# Editing a minibinder against a HicB-like antitoxin

The target is a HicB-like antitoxin domain-containing protein from Fastidiosibacteraceae, and the starting design is a helical minibinder of 77 residues.

Target: MRGDLMKYNINIQEDSNGEYLVTFPDVPEAVTTVEKLTELHTQAADALVSAFDFYIEDKKPIPIPQNIGVDYITLPVGLAAKVYLYNEWLASNLKKTDIASKIGIAPSNLDRLFNLRYRSKIEAIEQALGAFDKHLDIRVI

Starting design: MSEEEIKKAQKGILEKSLKEIKENPEFFFEEFWRKVEEKGAEKGIKPENLGAEELVEILTPSDYAAFLRALRRYRRR

The binder sits on the target mainly through two helices. On helix 1, A9 and I13 rest against target P28, E29 and F54, while K16 pairs with target D58. Helix 5 runs from target L21, past V31 to T33, and on to F54, with its last arginines meeting target D46 and E57.

All structures and binding outcomes here are computed, not measured. Each variant is made from the best design so far, the baseline, and compared with it. Edits always refer to binder residues.

## 1. K16E+A65F+R72W

Problem: K16 pairs with target D58, A65 sits against target V31 and T32, and R72 engages target D46 and S50. Is K16E+A65F+R72W likely to make the binder stickier?

Solution: No, likely far less sticky. The variant finds no reliable position on the target. Charge repulsion, crowding and lost salt bridges could all contribute.

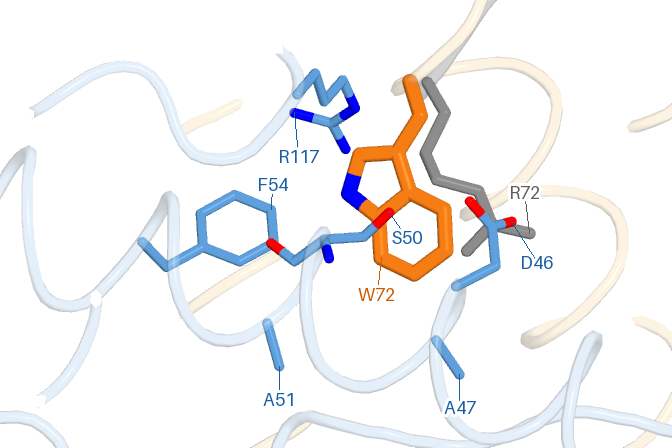
R72W, laid onto the earlier pose near target D46, S50 and F54, with the old side chain gray, the new one orange and target residues blue. Dashes in these pictures mark polar contacts in a single prediction; a bond that most other predictions lack is treated as absent in the text.

## 2. S62R

Problem: S62 only grazes target D15, L21 and T33. Does S62R improve predicted affinity?

Solution: Yes, predicted affinity improves. Arginine forms salt bridges with target D15 and E19, probably because its long, positive side chain reaches acids that serine cannot. S62R joins the baseline.

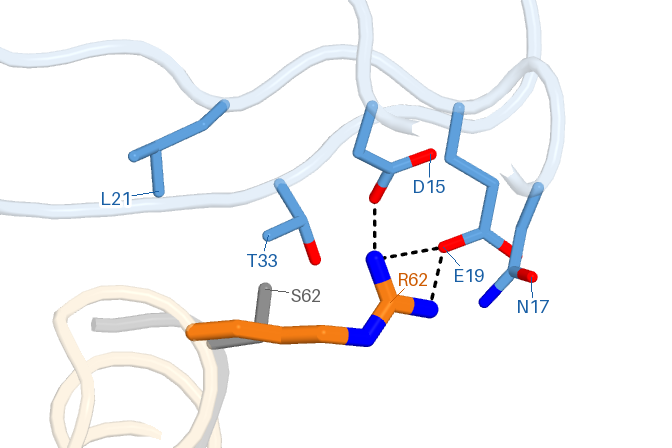
S62R beside target D15, E19 and L21.

## 3. K8E+F29E+E31D

Problem: Binder K8, F29 and E31 have no lasting contact with the target. What is the expected outcome of K8E+F29E+E31D?

Solution: Binding is likely improved, and all three edits are kept. The new residues stay off the interface, but I6 now meets target P28, Q10 hydrogen-bonds to that proline's backbone, and K16 leans on target F54. The effect seems indirect, and no single edit can claim it.

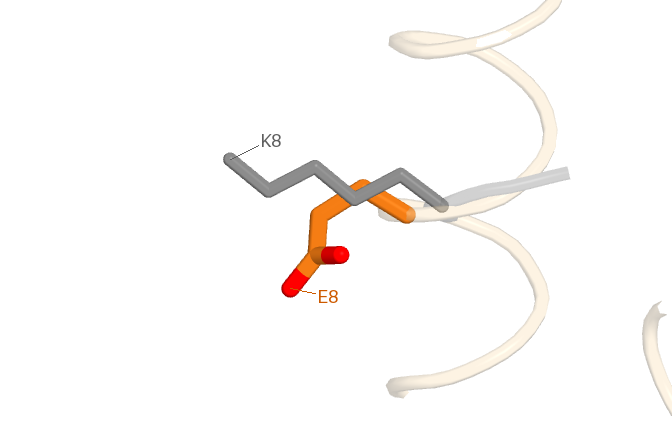
K8E, with no target residue close enough to draw.

## 4. I6Q+K16E

Problem: I6 rests on target P28, while K16 touches target F54 and pairs with D58. Is I6Q+K16E likely to make the binder stickier?

Solution: No, likely far less sticky. No dependable binding position emerges, just as in the earlier variant containing K16E. Glutamate facing target E57 and D58 is a plausible cause, though I6Q may share the blame.

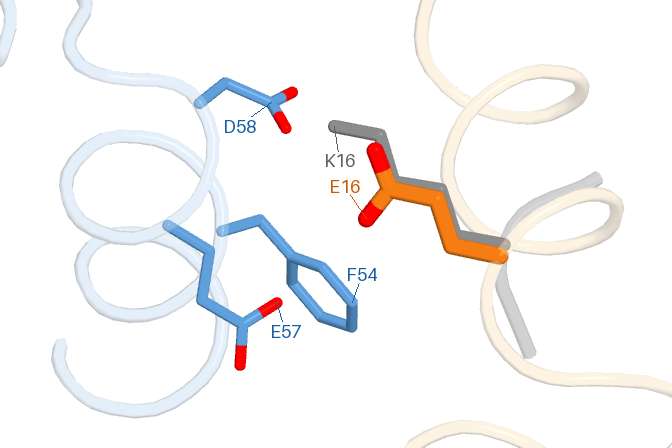
K16E near target F54, E57 and D58.

## 5. Y64Q

Problem: Y64 lies against target V31 and hydrogen-bonds to the backbone of target E29. Does Y64Q improve predicted affinity?

Solution: No, predicted affinity drops. Glutamine loses the hydrogen bond and only brushes V31. Tyrosine probably suits this spot because it combines a broad packing surface with a polar tip.

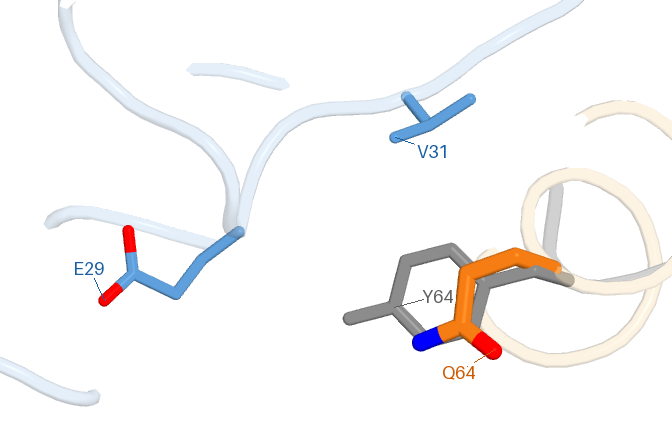
Y64Q beside target E29 and V31.

## 6. P61R+R72K+R75M

Problem: P61 touches target L21, R72 engages target D46 and S50, and R75 meets target F54 and E57. How is P61R+R72K+R75M expected to compare with the baseline?

Solution: Binding is likely much impaired. R61 still touches L21 and K72 keeps the D46 salt bridge, but K72 loses S50 and M75 leaves the interface. Helix 1 also sheds contacts, so the damage is hard to assign.

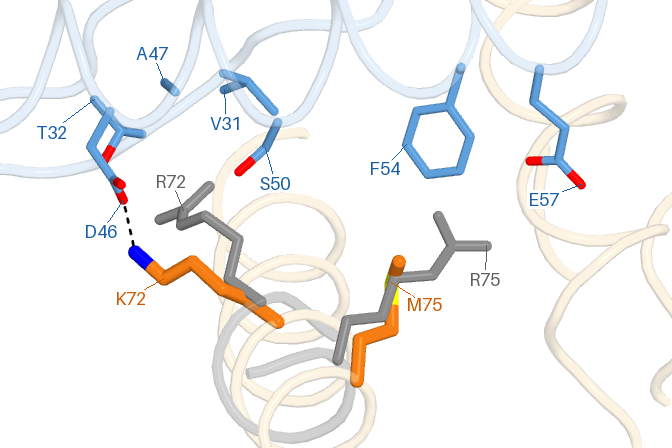
R72K+R75M near target D46, S50, F54 and E57.

## 7. I6Q+Q10V+L71P

Problem: I6 and Q10 both contact target P28, and L71 rests on target F54. Is I6Q+Q10V+L71P likely to make the binder stickier?

Solution: No, likely far less sticky. The binder shifts, Q6 only skims the target, and V10 and P71 lose touch. Proline cannot donate a backbone hydrogen bond, so it may distort helix 5 while the other edits loosen helix 1.

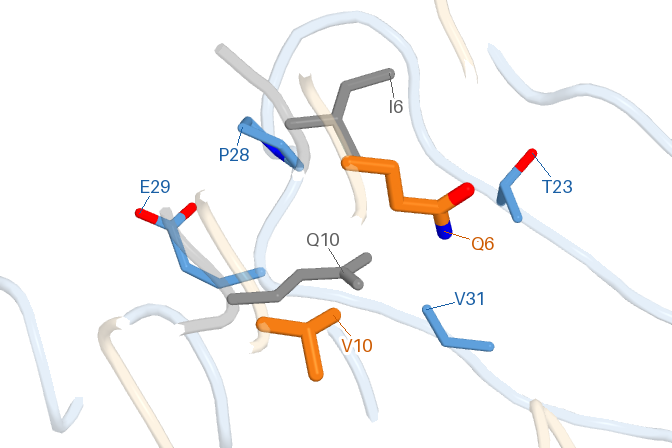
I6Q+Q10V near target T23, P28, E29 and V31.

## 8. Q10M+K16Y+R76W

Problem: Q10 bonds to target P28's backbone, K16 meets target F54 and D58, and R76 pairs with target D46 near the like-charged R117. Does Q10M+K16Y+R76W improve predicted affinity?

Solution: No, predicted affinity drops sharply. M10 disengages, Y16 keeps F54 and hydrogen-bonds to target E57, and W76 lies against R117. These contacts apparently cannot make up for the lost polar ones, including the D58 and D46 salt bridges.

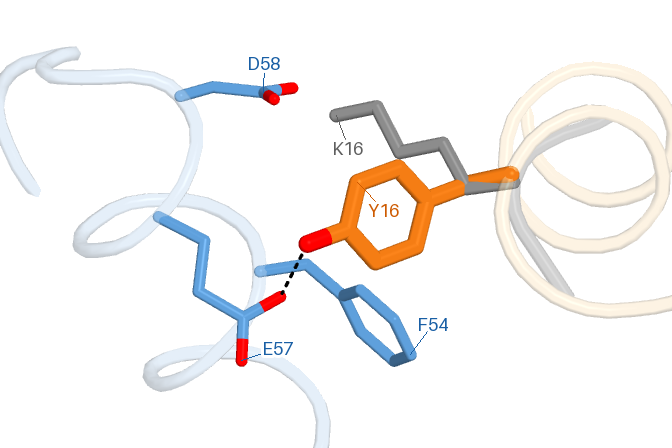
K16Y beside target F54, E57 and D58.

## 9. A9V+L71I+R75P

Problem: A9 sits against target P28 and E29. L71 and R75 touch target F54, and R75 also pairs with target E57. What is the expected outcome of A9V+L71I+R75P?

Solution: Binding is likely much impaired. V9 keeps its neighbors, but I71 hardly reaches F54 and P75 contacts nothing steadily. Proline may disrupt helix 5, and valine's extra bulk may explain why helix 1 loses contacts.

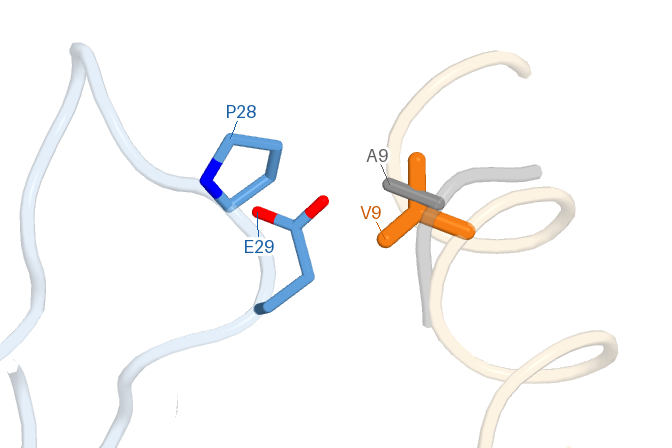
A9V beside target P28 and E29.

## 10. Q10F

Problem: Q10 hydrogen-bonds to the backbone of target P28. Is Q10F likely to make the binder stickier?

Solution: No, likely about unchanged, so the baseline stays. F10 finds no steady partner and some other contacts fade, while binder M1 picks up target F24 and P25. The Q10 hydrogen bond appears dispensable.

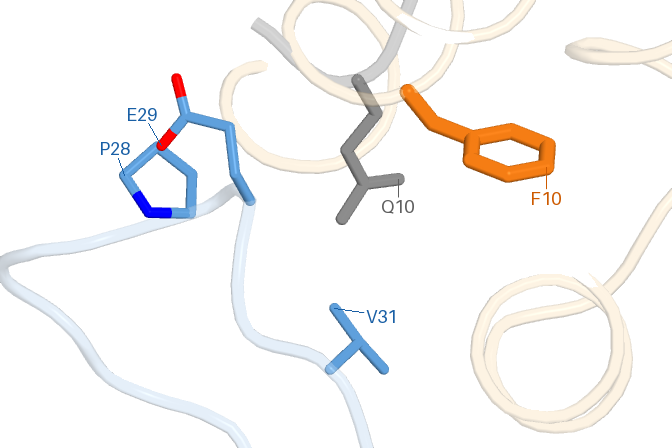
Q10F near target P28, E29 and V31.

## 11. L71I+R76N

Problem: L71 rests on target F54, and R76 pairs with target D46 close to R117. Does L71I+R76N improve predicted affinity?

Solution: No, predicted affinity is steady, and neither edit is kept. I71 holds on to F54 and N76 touches R117. Losing the salt bridge may be offset by removing a positive charge from beside R117.

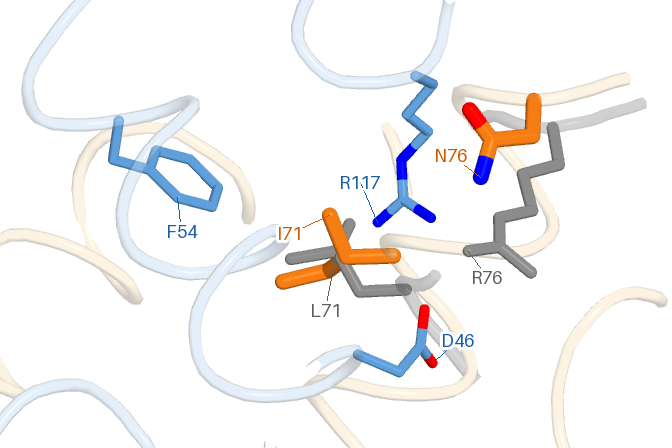
L71I+R76N near target D46, F54 and R117.

## 12. A65V

Problem: A65 sits against target V31 and T32. How is A65V expected to compare with the baseline?

Solution: Binding is likely impaired. Valine touches the same residues, but I6, Q10 and K16 each lose contact with target P28 or F54. The space probably suits alanine, with anything larger nudging the binder out of place.

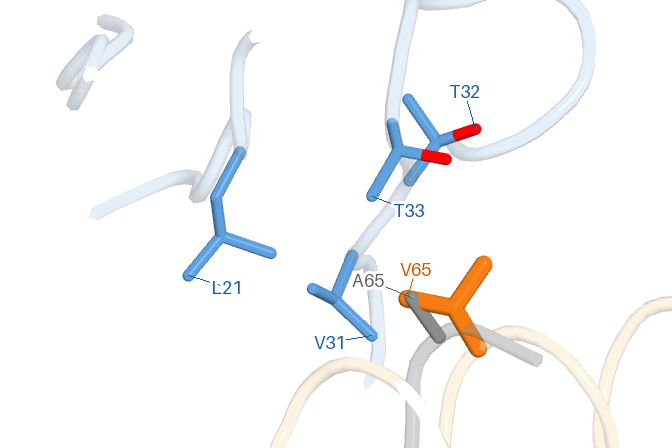
A65V beside target V31, T32 and T33.

## 13. Q10D

Problem: Q10 reaches the backbone of target P28, next to target E29. Is Q10D likely to make the binder stickier?

Solution: No, likely far less sticky. The binder no longer docks convincingly. Since phenylalanine is tolerated here, the lost hydrogen bond is an unlikely explanation. Repulsion between aspartate and E29 fits better.

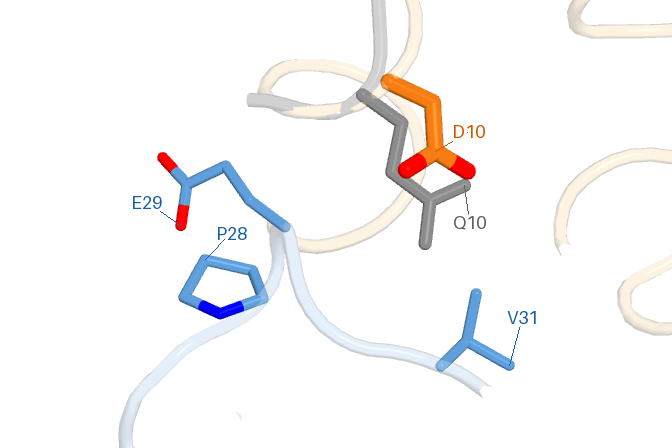
Q10D near target P28, E29 and V31.

## 14. P61W+Y64S+R76Y

Problem: P61 touches target L21, Y64 holds target E29 and V31, and R76 pairs with target D46. Does P61W+Y64S+R76Y improve predicted affinity?

Solution: No, predicted affinity drops sharply. W61 extends to target T23, and Y76 hydrogen-bonds to target D53 and touches R117. However, S64 loses contact, and L71 and R75 leave target F54. Given the Y64Q result, removing that tyrosine probably contributes.

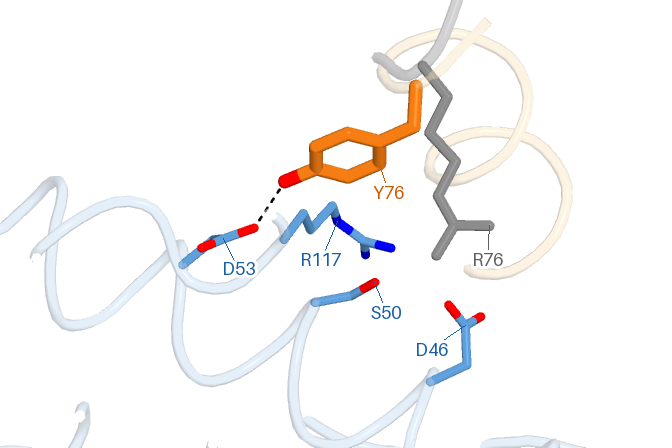
R76Y near target D46, D53 and R117.

## 15. R62N+R69M+R72Y

Problem: R62 pairs with target D15 and E19, R69 hydrogen-bonds to target T33, and R72 engages target D46 and S50. What is the expected outcome of R62N+R69M+R72Y?

Solution: Binding is likely much impaired. N62 makes only glancing contact and M69 disengages, while Y72 keeps S50 and bonds to the backbone of target E29 and V31. Stripping positive charges from a binder facing an acidic surface is the likely cost.

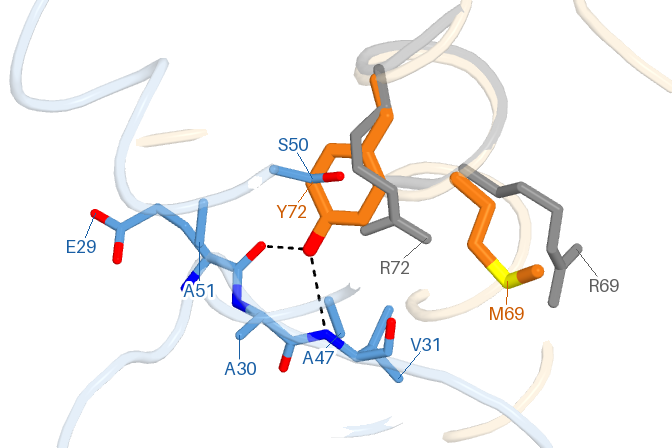
R69M+R72Y near target E29, V31 and S50, with the old binder laid onto the new pose.

## 16. L68I

Problem: In the baseline, L68 lies against target V31. Is L68I likely to make the binder stickier?

Solution: No, likely less sticky. Isoleucine only grazes target E29 and V31. It is as hydrophobic as leucine but branches nearer the backbone, so shape probably matters here.

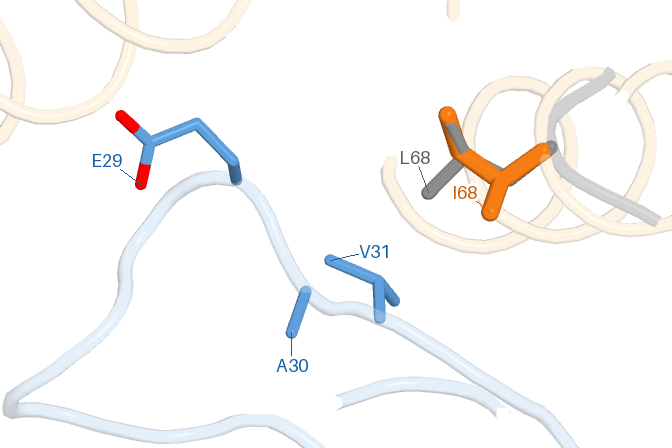
L68I beside target E29, A30 and V31.

## 17. L68H

Problem: The same leucine contacts target V31. Does L68H improve predicted affinity?

Solution: No, predicted affinity drops. Histidine touches target A47 instead, and P61 loses target L21. A flat, polar ring seems to be another poor substitute for leucine's shape.

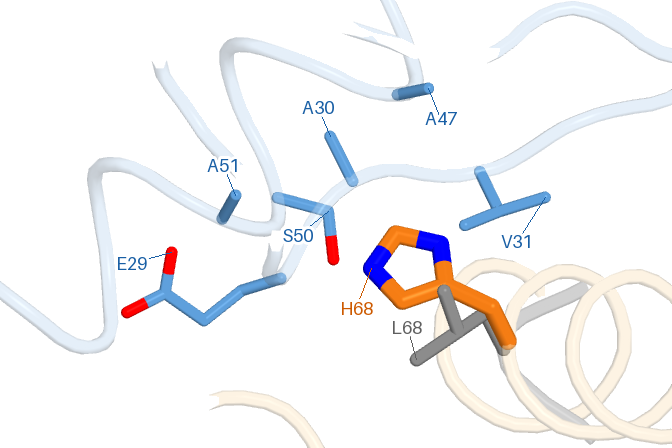
L68H near target V31, A47 and S50.

## 18. E30N

Problem: Binder E30 lies in a loop with no lasting target contact. How is E30N expected to compare with the baseline?

Solution: Binding is likely improved, and E30N joins the baseline. N30 also stays clear of the target, and R72 loses some packing against target D46. The contacts do not explain the gain, though asparagine may suit the loop's shape.

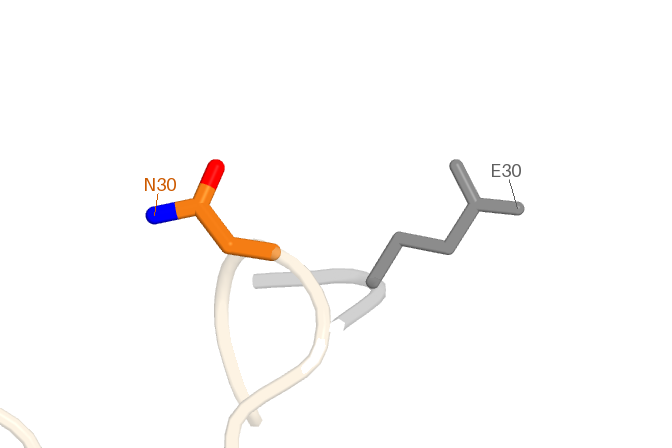
E30N, with no target residue close enough to draw.

## 19. I13V+R75I

Problem: I13 rests on target E29 and F54, while R75 touches F54 and pairs with target E57. Is I13V+R75I likely to make the binder stickier?

Solution: Yes, likely stickier, and both edits are kept. V13 retains its neighbors, I75 leaves the interface, and K16 gains a salt bridge to E57. L68, L71 and R72 lose packing, while binder E20 and R72 approach like charges on the target. The smaller valine may let helix 1 settle closer, but neither edit is tested alone.

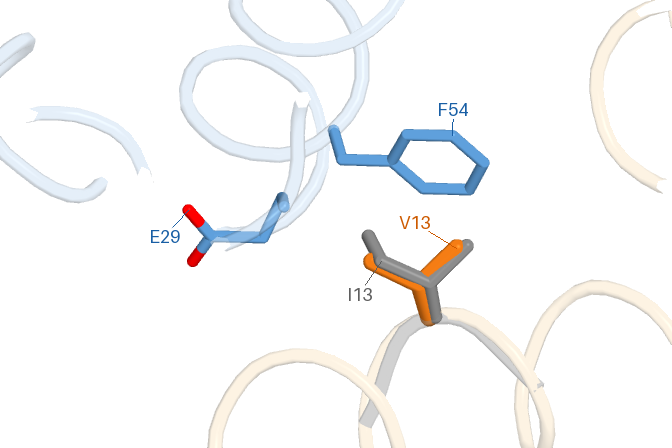
I13V beside target E29 and F54.

## The final design

The best design carries K8E+I13V+F29E+E30N+E31D+S62R+R75I. It is predicted to bind far better than the start, and its interface is modelled with confidence.

Final design: MSEEEIKEAQKGVLEKSLKEIKENPEFFENDFWRKVEEKGAEKGIKPENLGAEELVEILTPRDYAAFLRALRRYIRR

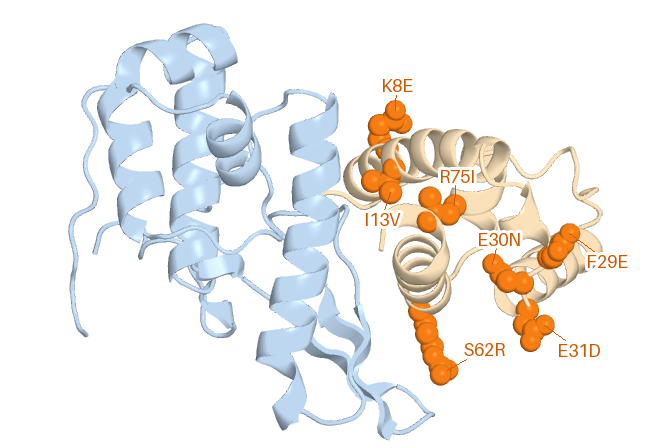
The final complex, with the target pale blue, the binder pale orange and side chains that differ from the start as orange spheres.

## What this target wants

The predictions favor a closely fitted, mostly nonpolar center flanked by positive charges. On helix 1, I6, A9 and V13 cover target P28, E29 and F54. On helix 5, P61 meets target L21, while Y64 and a small A65 hold the strand region around target V31 and T32. Tyrosine is preferred to glutamine at 64. Leucine beats the alternatives tried at 68, although its V31 contact fades in the final design.

Around that center, R62 reaches target E19, K16 pairs with target E57 and D58, R69 bonds to target T33, and R72 pairs with target D46. Only R62 is supported by a single edit; the others change only in combinations. Positions 75 and 76 look more forgiving, even though R76 ends up against target F54 and E57. Positions away from the interface, such as binder 30, are also worth exploring.

The predictions argue against an acid at position 10 and extra bulk at 65. With less certainty, they also disfavor an acid at 16, prolines in the later turns of helix 5, and trading several salt bridges at once for neutral side chains.